Side-chain swaps in a minibinder against the serine-protein kinase RsbW

Target, RsbW: MSQIAGEPATQDFVEVRLPAAGAYLSVLRTATAGLAARLDFTLDEIEDLRIAVDEACAILLQQAVPGSVLSCVFRLVDDSLEVTVSAPTTDGRAPERDTFAWTVLSALAGKVDSSVADDKTVAISLYKQRGAGPGPA

Starting minibinder: SEFEREKRRKYQALQAEMMAKIGKFRKAKLQLWETGDEEEKKEAREEIEKLRKAMYVVHLKQKAVAAE

The predicted pose of the binder on its target:
Amino acid sequence: MSQIAGEPATQDFVEVRLPAAGAYLSVLRTATAGLAARLDFTLDEIEDLRIAVDEACAILLQQAVPGSVLSCVFRLVDDSLEVTVSAPTTDGRAPERDTFAWTVLSALAGKVDSSVADDKTVAISLYKQRGAGPGPA
Amino acid sequence: SEFEREKRRKYQALQAEMMAKIGKFRKAKLQLWETGDEEEKKEAREEIEKLRKAMYVVHLKQKAVAAE
Repeated sequence: MSQIAGEPATQDFVEVRLPAAGAYLSVLRTATAGLAARLDFTLDEIEDLRIAVDEACAILLQQAVPGSVLSCVFRLVDDSLEVTVSAPTTDGRAPERDTFAWTVLSALAGKVDSSVADDKTVAISLYKQRGAGPGPA
Repeated sequence: SEFEREKRRKYQALQAEMMAKIGKFRKAKLQLWETGDEEEKKEAREEIEKLRKAMYVVHLKQKAVAAE
């Protein structure tokens, strides 16, 4: 079996970097829709992903360092879209999971994780697998 | 067991309630993003906050059922 040679061909990614401010989130919502459409997500799944990305960014913006950069990495893996949003934060505290916002994320995405780096960068990772419904026809 | 089937049925009913609230939440978010009318934006924001709280309540009920 080939060790690594076949994997890079299946790991498409897009990175978008924006000022850490709510005014720019529409760009991420548009990118999310376009990438999810490439993976044949249903309209409902695309809207859920747009909302989940918006909510994840809102969580980060609450503690993001003023004037810093919000980074969003989209990874296209088979029938799944992995989205990681991150920003430098003032406190470096992981988002609380017993909150309204986290509840919304968990309900919209199949898997949600967070991490905190030594430099106080907080990341939220969303993972949505395309549903196998009756099909688009 | 009959206890476990009832527990599963309760959880599934709450999941259906969560899905219905997600649908309303989606609609309110789309209205907030698409409208140019400031009064409609205000109404959508209020609806979104109400739905966040309601979804959180459903989440807590699901946790309670799971812990039974």

All structures and outcomes were computed, with each candidate judged by a score of its modelled interface and none by experiment.

(1) The first candidate swapped binder Arg26 to Trp in helix 1, where the arginine had lain against target Asp44, Glu47 and Ile51 and formed a salt bridge with Asp48. Predicted binding was far weaker than for the starting design, and the swap was dropped. The candidate could not be placed reliably, probably because a bulky, neutral ring was a poor substitute for a positive charge among three acidic residues.

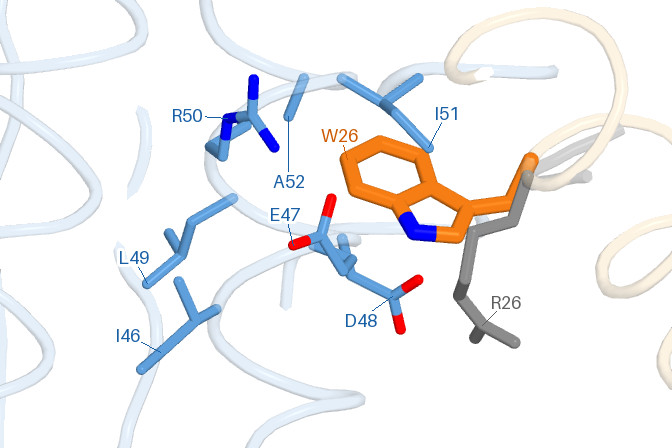
Arg26 to Trp, overlaid on the earlier design's pose near target Glu47, Asp48 and Ile51, with the old side chain gray, the new one orange and target residues blue. These views use one predicted model apiece and draw its polar contacts as dashes; some don't hold up in repeat predictions, and the text doesn't count them.

(2) In helix 2, binder Arg52, which paired with target Glu55 and touched Val104, was changed to Phe. This candidate scored below the starting design, so Arg52 stayed. Its binding mode was uncertain, but a rigid ring may have fitted badly where a long, flexible side chain had been.

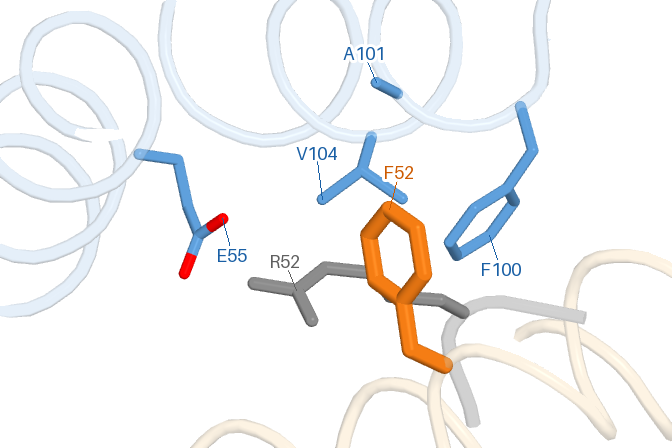
Arg52 to Phe, with target Glu55, Phe100, Ala101 and Val104.

(3) The swap of binder Phe25 to Ile replaced a helix 1 ring that rested on target Ile51 and Val104. Predicted affinity fell, leaving the starting sequence as the best design so far. No dependable pose emerged; the shorter, branched side chain perhaps could not span the two hydrophobic residues.

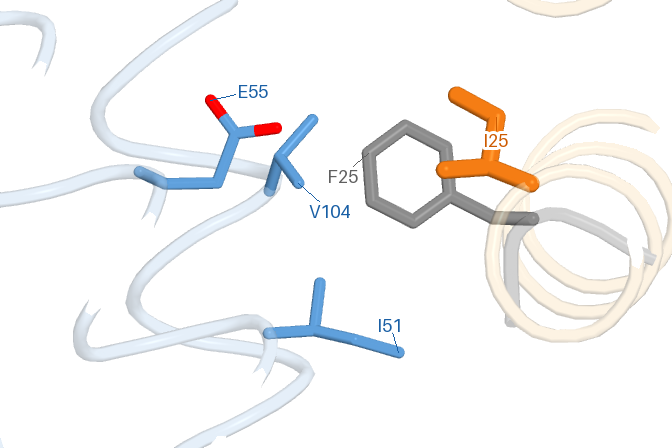
Phe25 to Ile, with target Ile51, Glu55 and Val104.

(4) The same contact with target Ile51 and Val104 was next altered by swapping binder Phe25 to Tyr. Predicted binding was stronger, and this became the best design so far. Tyrosine kept both contacts and also reached target Glu55, forming a hydrogen bond, while binder Arg26 gained a salt bridge to target Asp44. The benefit likely came from giving the carboxylate a hydroxyl partner without sacrificing ring packing.

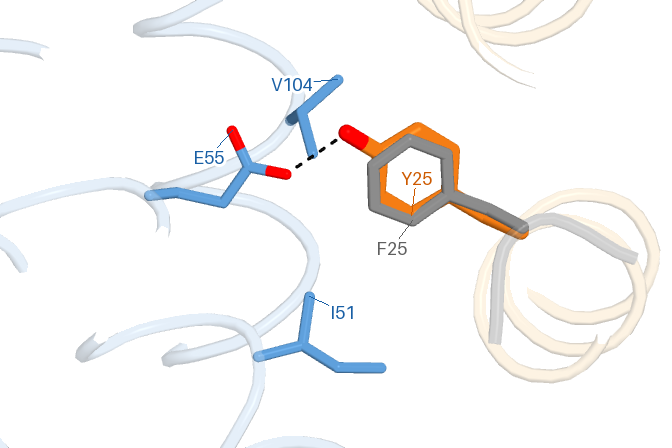
Phe25 to Tyr, with target Ile51, Glu55 and Val104.

(5) With Tyr25 in place, binder Ile22, a helix 1 residue touching target Ala107, was shortened to Val. The candidate was superior by the score and was carried forward. Valine touched the same alanine, so the contacts did not explain the gain.

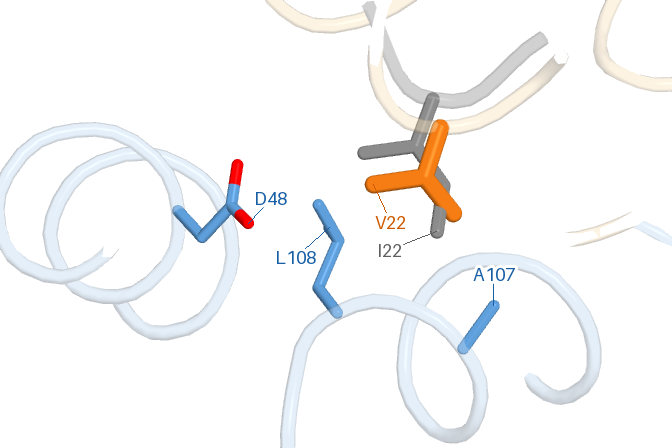
Ile22 to Val, with target Asp48, Ala107 and Leu108.

(6) Binder Val22, whose only partner was target Ala107, was then swapped to Lys. Predicted affinity rose, making the candidate with Lys22 and Tyr25 the best design so far. Lysine left Ala107 to lie against target Leu108 and Asp48, forming a salt bridge with the latter. That pairing apparently outweighed any repulsion from target Lys128 nearby.

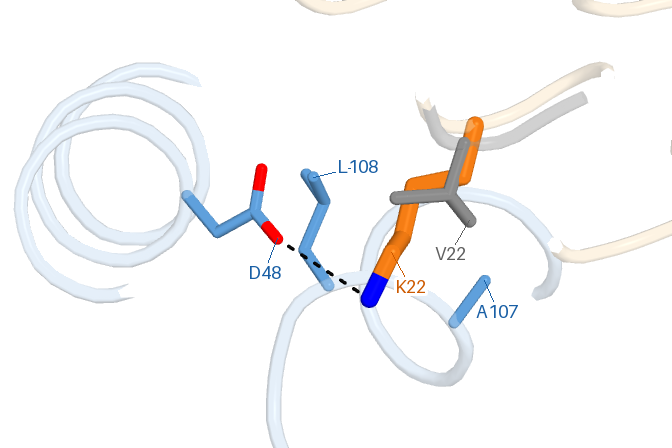
Val22 to Lys, with target Asp48, Ala107 and Leu108.

(7) The next candidate swapped binder His59 to Leu, at a helix 2 position that met target Thr103. It scored far below the best design so far and was set aside. Leucine still met Thr103, although binder Arg52 lost a contact with target Ala101. The polar histidine may have suited the threonine better, but these small differences did not readily account for so large a drop.

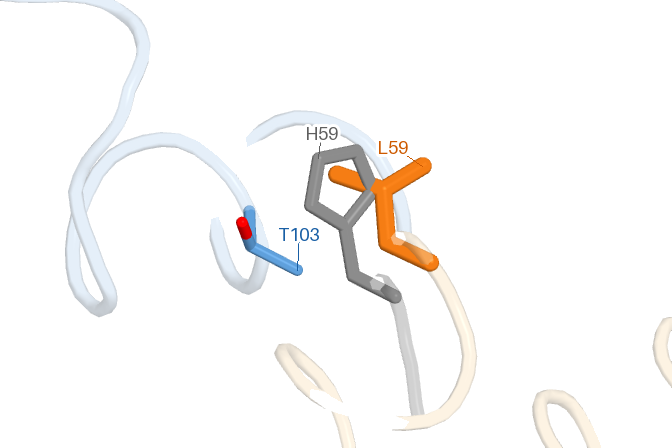
His59 to Leu, with target Thr103.

(8) Binder Tyr25, which contacted target Ile51 and Val104 and hydrogen-bonded to Glu55, was returned to Phe, this time alongside Lys22. Predicted binding weakened, and tyrosine was retained. Phenylalanine preserved the hydrophobic contacts but no longer reached Glu55, and binder Arg52 parted from target Ala101. As the two side chains differ only by a hydroxyl, the comparison supported a role for the hydrogen bond.

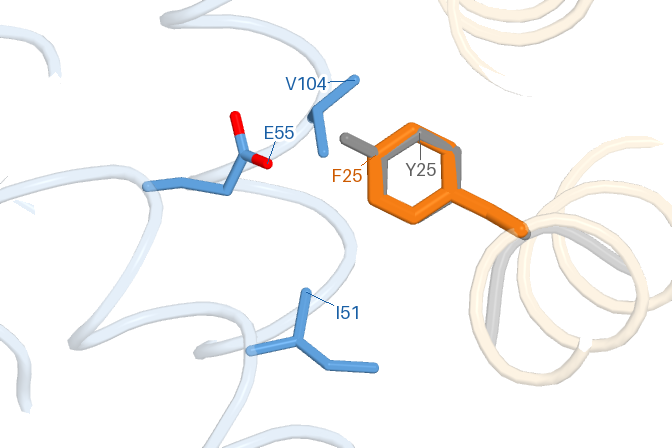
Tyr25 to Phe, with target Ile51, Glu55 and Val104.

(9) In helix 1, binder Trp33, which covered target Arg29, Arg50, Ile51 and Asp54, was swapped to Tyr. Predicted affinity was essentially unchanged, and Trp33 stayed. The smaller ring lost Arg50, kept the other contacts and added a hydrogen bond to Asp54, so loss and gain may have cancelled.

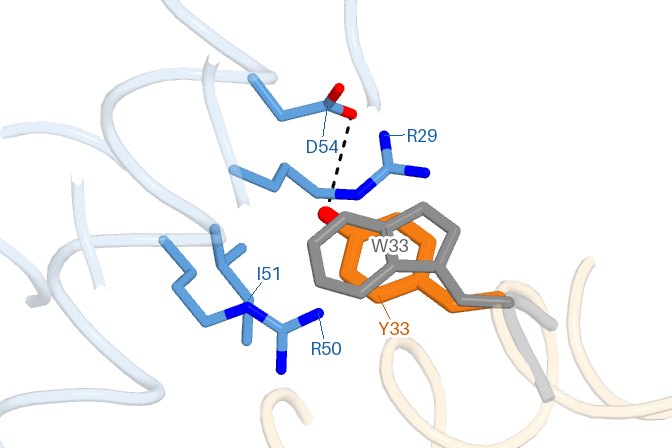
Trp33 to Tyr, with target Arg29, Arg50, Ile51 and Asp54.

(10) The swap of binder Arg52 to Met replaced a residue that formed a salt bridge with target Glu55 and touched Ala101 and Val104. The candidate scored about level with the best design so far and was not adopted. Methionine gave up the salt bridge but contacted target Phe100 as well as Ala101 and Val104. Extra nonpolar packing by a flexible chain seemed to compensate for the missing charge.

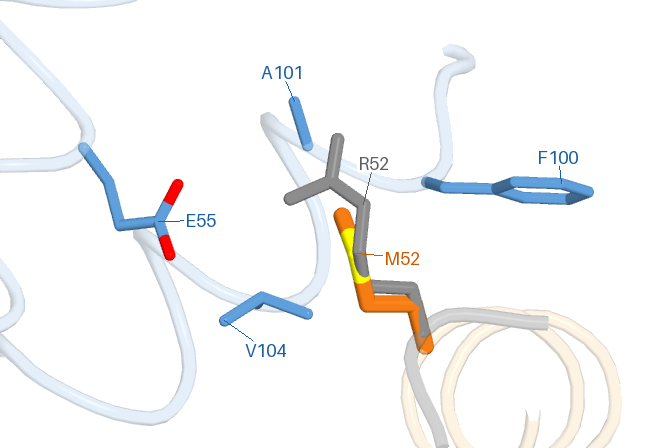
Arg52 to Met, with target Glu55, Phe100, Ala101 and Val104.

(11) Binder Tyr25 was swapped to Gln, putting an amide where the phenol had met target Ile51, Glu55 and Val104. Predicted affinity fell sharply, and the swap was discarded. The modelled complex was too uncertain for contacts to be assigned. Glutamine can donate hydrogen bonds, but presumably could not reproduce the ring's reach and hydrophobic surface.

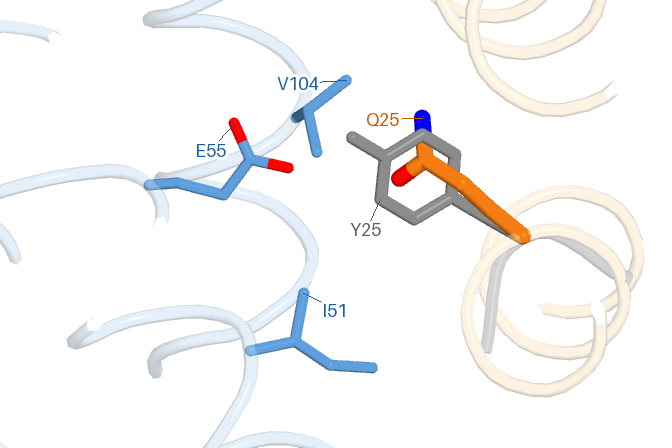
Tyr25 to Gln, overlaid on the earlier design's pose, with target Ile51, Glu55 and Val104.

(12) In helix 2, binder Tyr56 was changed to Pro. The tyrosine had lain along target loop residues Asp98 and Thr99 and the adjoining helical Phe100, with a hydrogen bond to Asp98. The candidate was far inferior by the score and was not kept. It had no reliable placement; proline probably disturbed the binder's helix in addition to removing the ring.

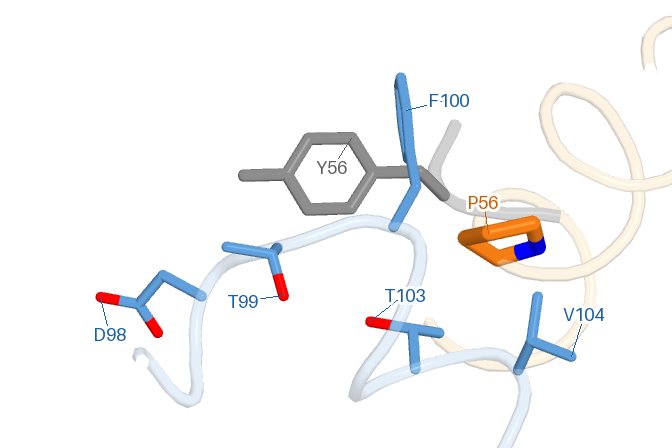
Tyr56 to Pro, with target Asp98, Thr99, Phe100, Thr103 and Val104.

(13) Another candidate swapped binder Tyr56 to Arg, opposite the same target residues, Asp98, Thr99 and Phe100. Predicted binding was much weaker, so Tyr56 remained. Arginine touched only Phe100 and made no salt bridge with Asp98. Elsewhere, binder Lys22 gained a hydrogen bond to the backbone of target Ala107, and binder Arg52 lost target Ala101. Losing contact with the loop was the likely cost.

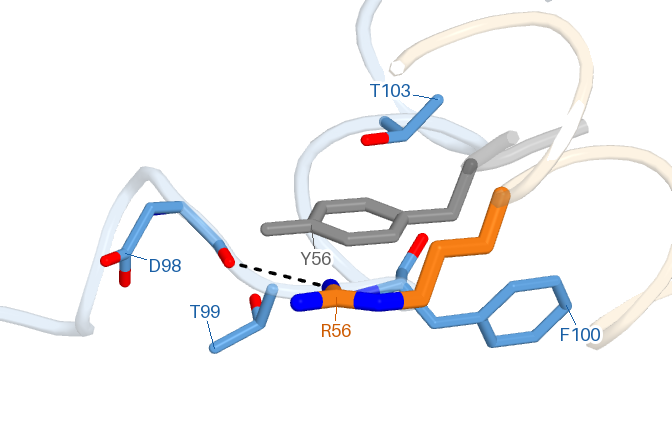
Tyr56 to Arg, with target Asp98, Thr99, Phe100 and Thr103.

(14) The swap of binder Tyr56 to Lys placed a flexible amine where the ring had covered target Asp98 through Phe100. It was expected to reduce affinity greatly and was rejected. Lysine touched Phe100 and hydrogen-bonded to the Asp98 backbone, but no longer packed against the loop. Binder Met18, Lys22 and Arg52 also lost their packing against target Ala107, Asp48 and Ala101, respectively. A hydrogen bond to the loop appeared to be no substitute for a broad, flat surface.

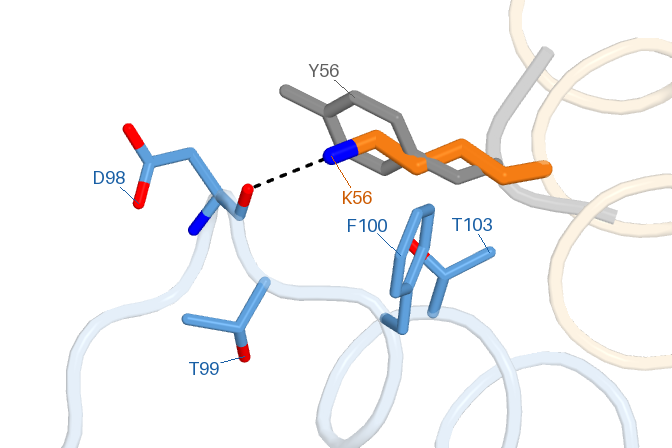
Tyr56 to Lys, with target Asp98, Thr99, Phe100 and Thr103.

(15) Binder Tyr56, the partner of target Asp98, Thr99 and Phe100, was next swapped to Asp. This scored far below the best design so far, which stood. Aspartate kept Phe100 and hydrogen-bonded to target Thr103 but lost the loop, perhaps because it was too short and shared the charge of Asp98. Binder Lys22 traded packing against target Asp48 for a hydrogen bond to the Ala107 backbone, and binder Arg52 lost target Ala101.

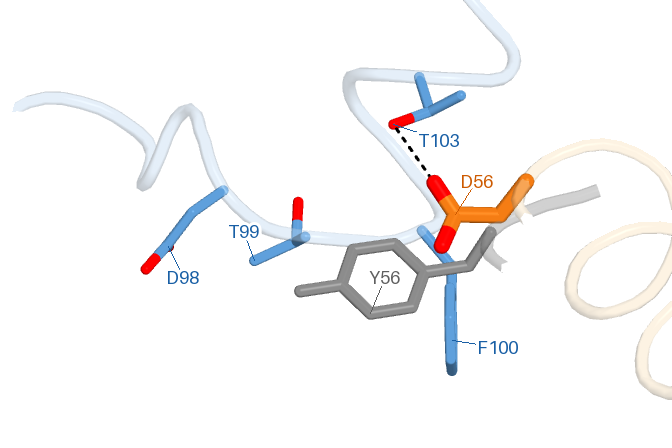
Tyr56 to Asp, with target Asp98, Thr99, Phe100 and Thr103.

(16) Swapping binder Tyr56 to Phe removed the hydroxyl from the residue that hydrogen-bonded to target Asp98 and touched Thr99 and Phe100. Predicted binding was about the same, and tyrosine was left in place. Phenylalanine lay against all three residues without the hydrogen bond, suggesting that the ring supplied most of this position's contribution.

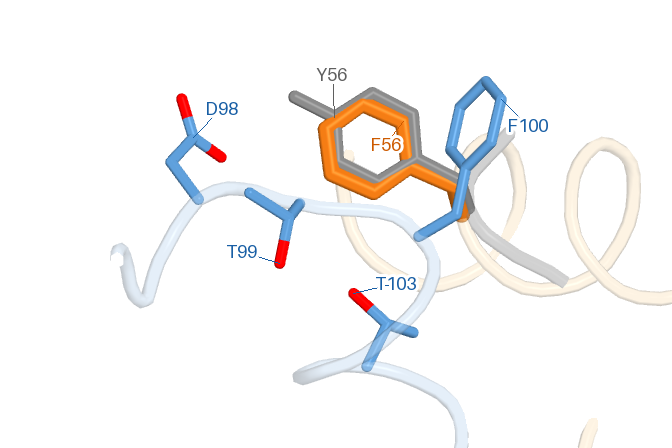
Tyr56 to Phe, with target Asp98, Thr99, Phe100 and Thr103.

(17) Binder Tyr25, set against target Ile51, Glu55 and Val104, was swapped to Val. Predicted affinity fell steeply, and the swap was not carried forward. The model settled on no trustworthy arrangement. Valine was probably too short to fill the ring's place, and it had no hydroxyl to offer Glu55.

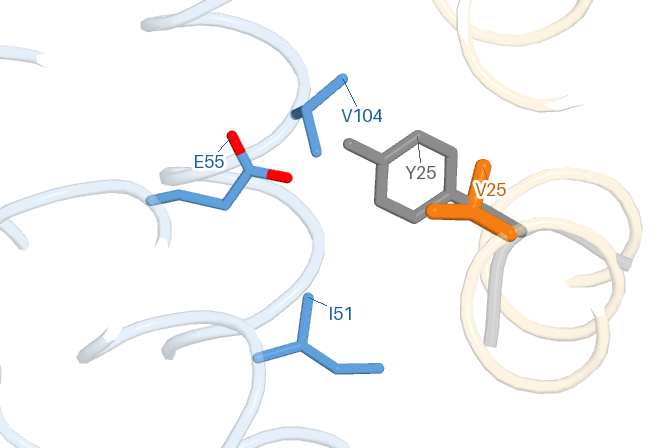
Tyr25 to Val, overlaid on the earlier design's pose, with target Ile51, Glu55 and Val104.

The best design overall was candidate 6, which differed from the start by Ile22 to Lys and Phe25 to Tyr. Its interface was modelled with confidence, and its predicted binding was far stronger than that of the starting design.

Final minibinder: SEFEREKRRKYQALQAEMMAKKGKYRKAKLQLWETGDEEEKKEAREEIEKLRKAMYVVHLKQKAVAAE

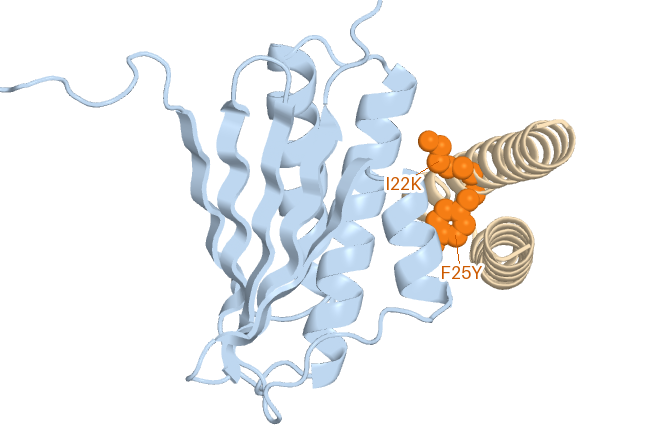
The final complex, with the target pale blue, the binder pale orange and the side chains that differ from the start as orange spheres.

Taken together, the predictions favored positive side chains on binder helix 1 facing the acidic helical surface of RsbW. Binder Lys22 paired with target Asp48, binder Arg26 with Asp44 and Asp48, and binder Lys29, which was never varied, with Asp54 and Glu55. They also favored aromatic rings at two binder positions. At 25, tyrosine did best, covering target Ile51 and Val104 while bonding to Glu55. At 56, tyrosine or phenylalanine served about equally against target Asp98, Thr99 and Phe100. Binder position 33 accepted tryptophan or tyrosine, and position 52 a long, flexible arginine or methionine. The predictions argued against every non-aromatic residue tried at binder positions 25 and 56, against tryptophan at 26 and phenylalanine at 52, and against leucine in place of binder His59 opposite target Thr103.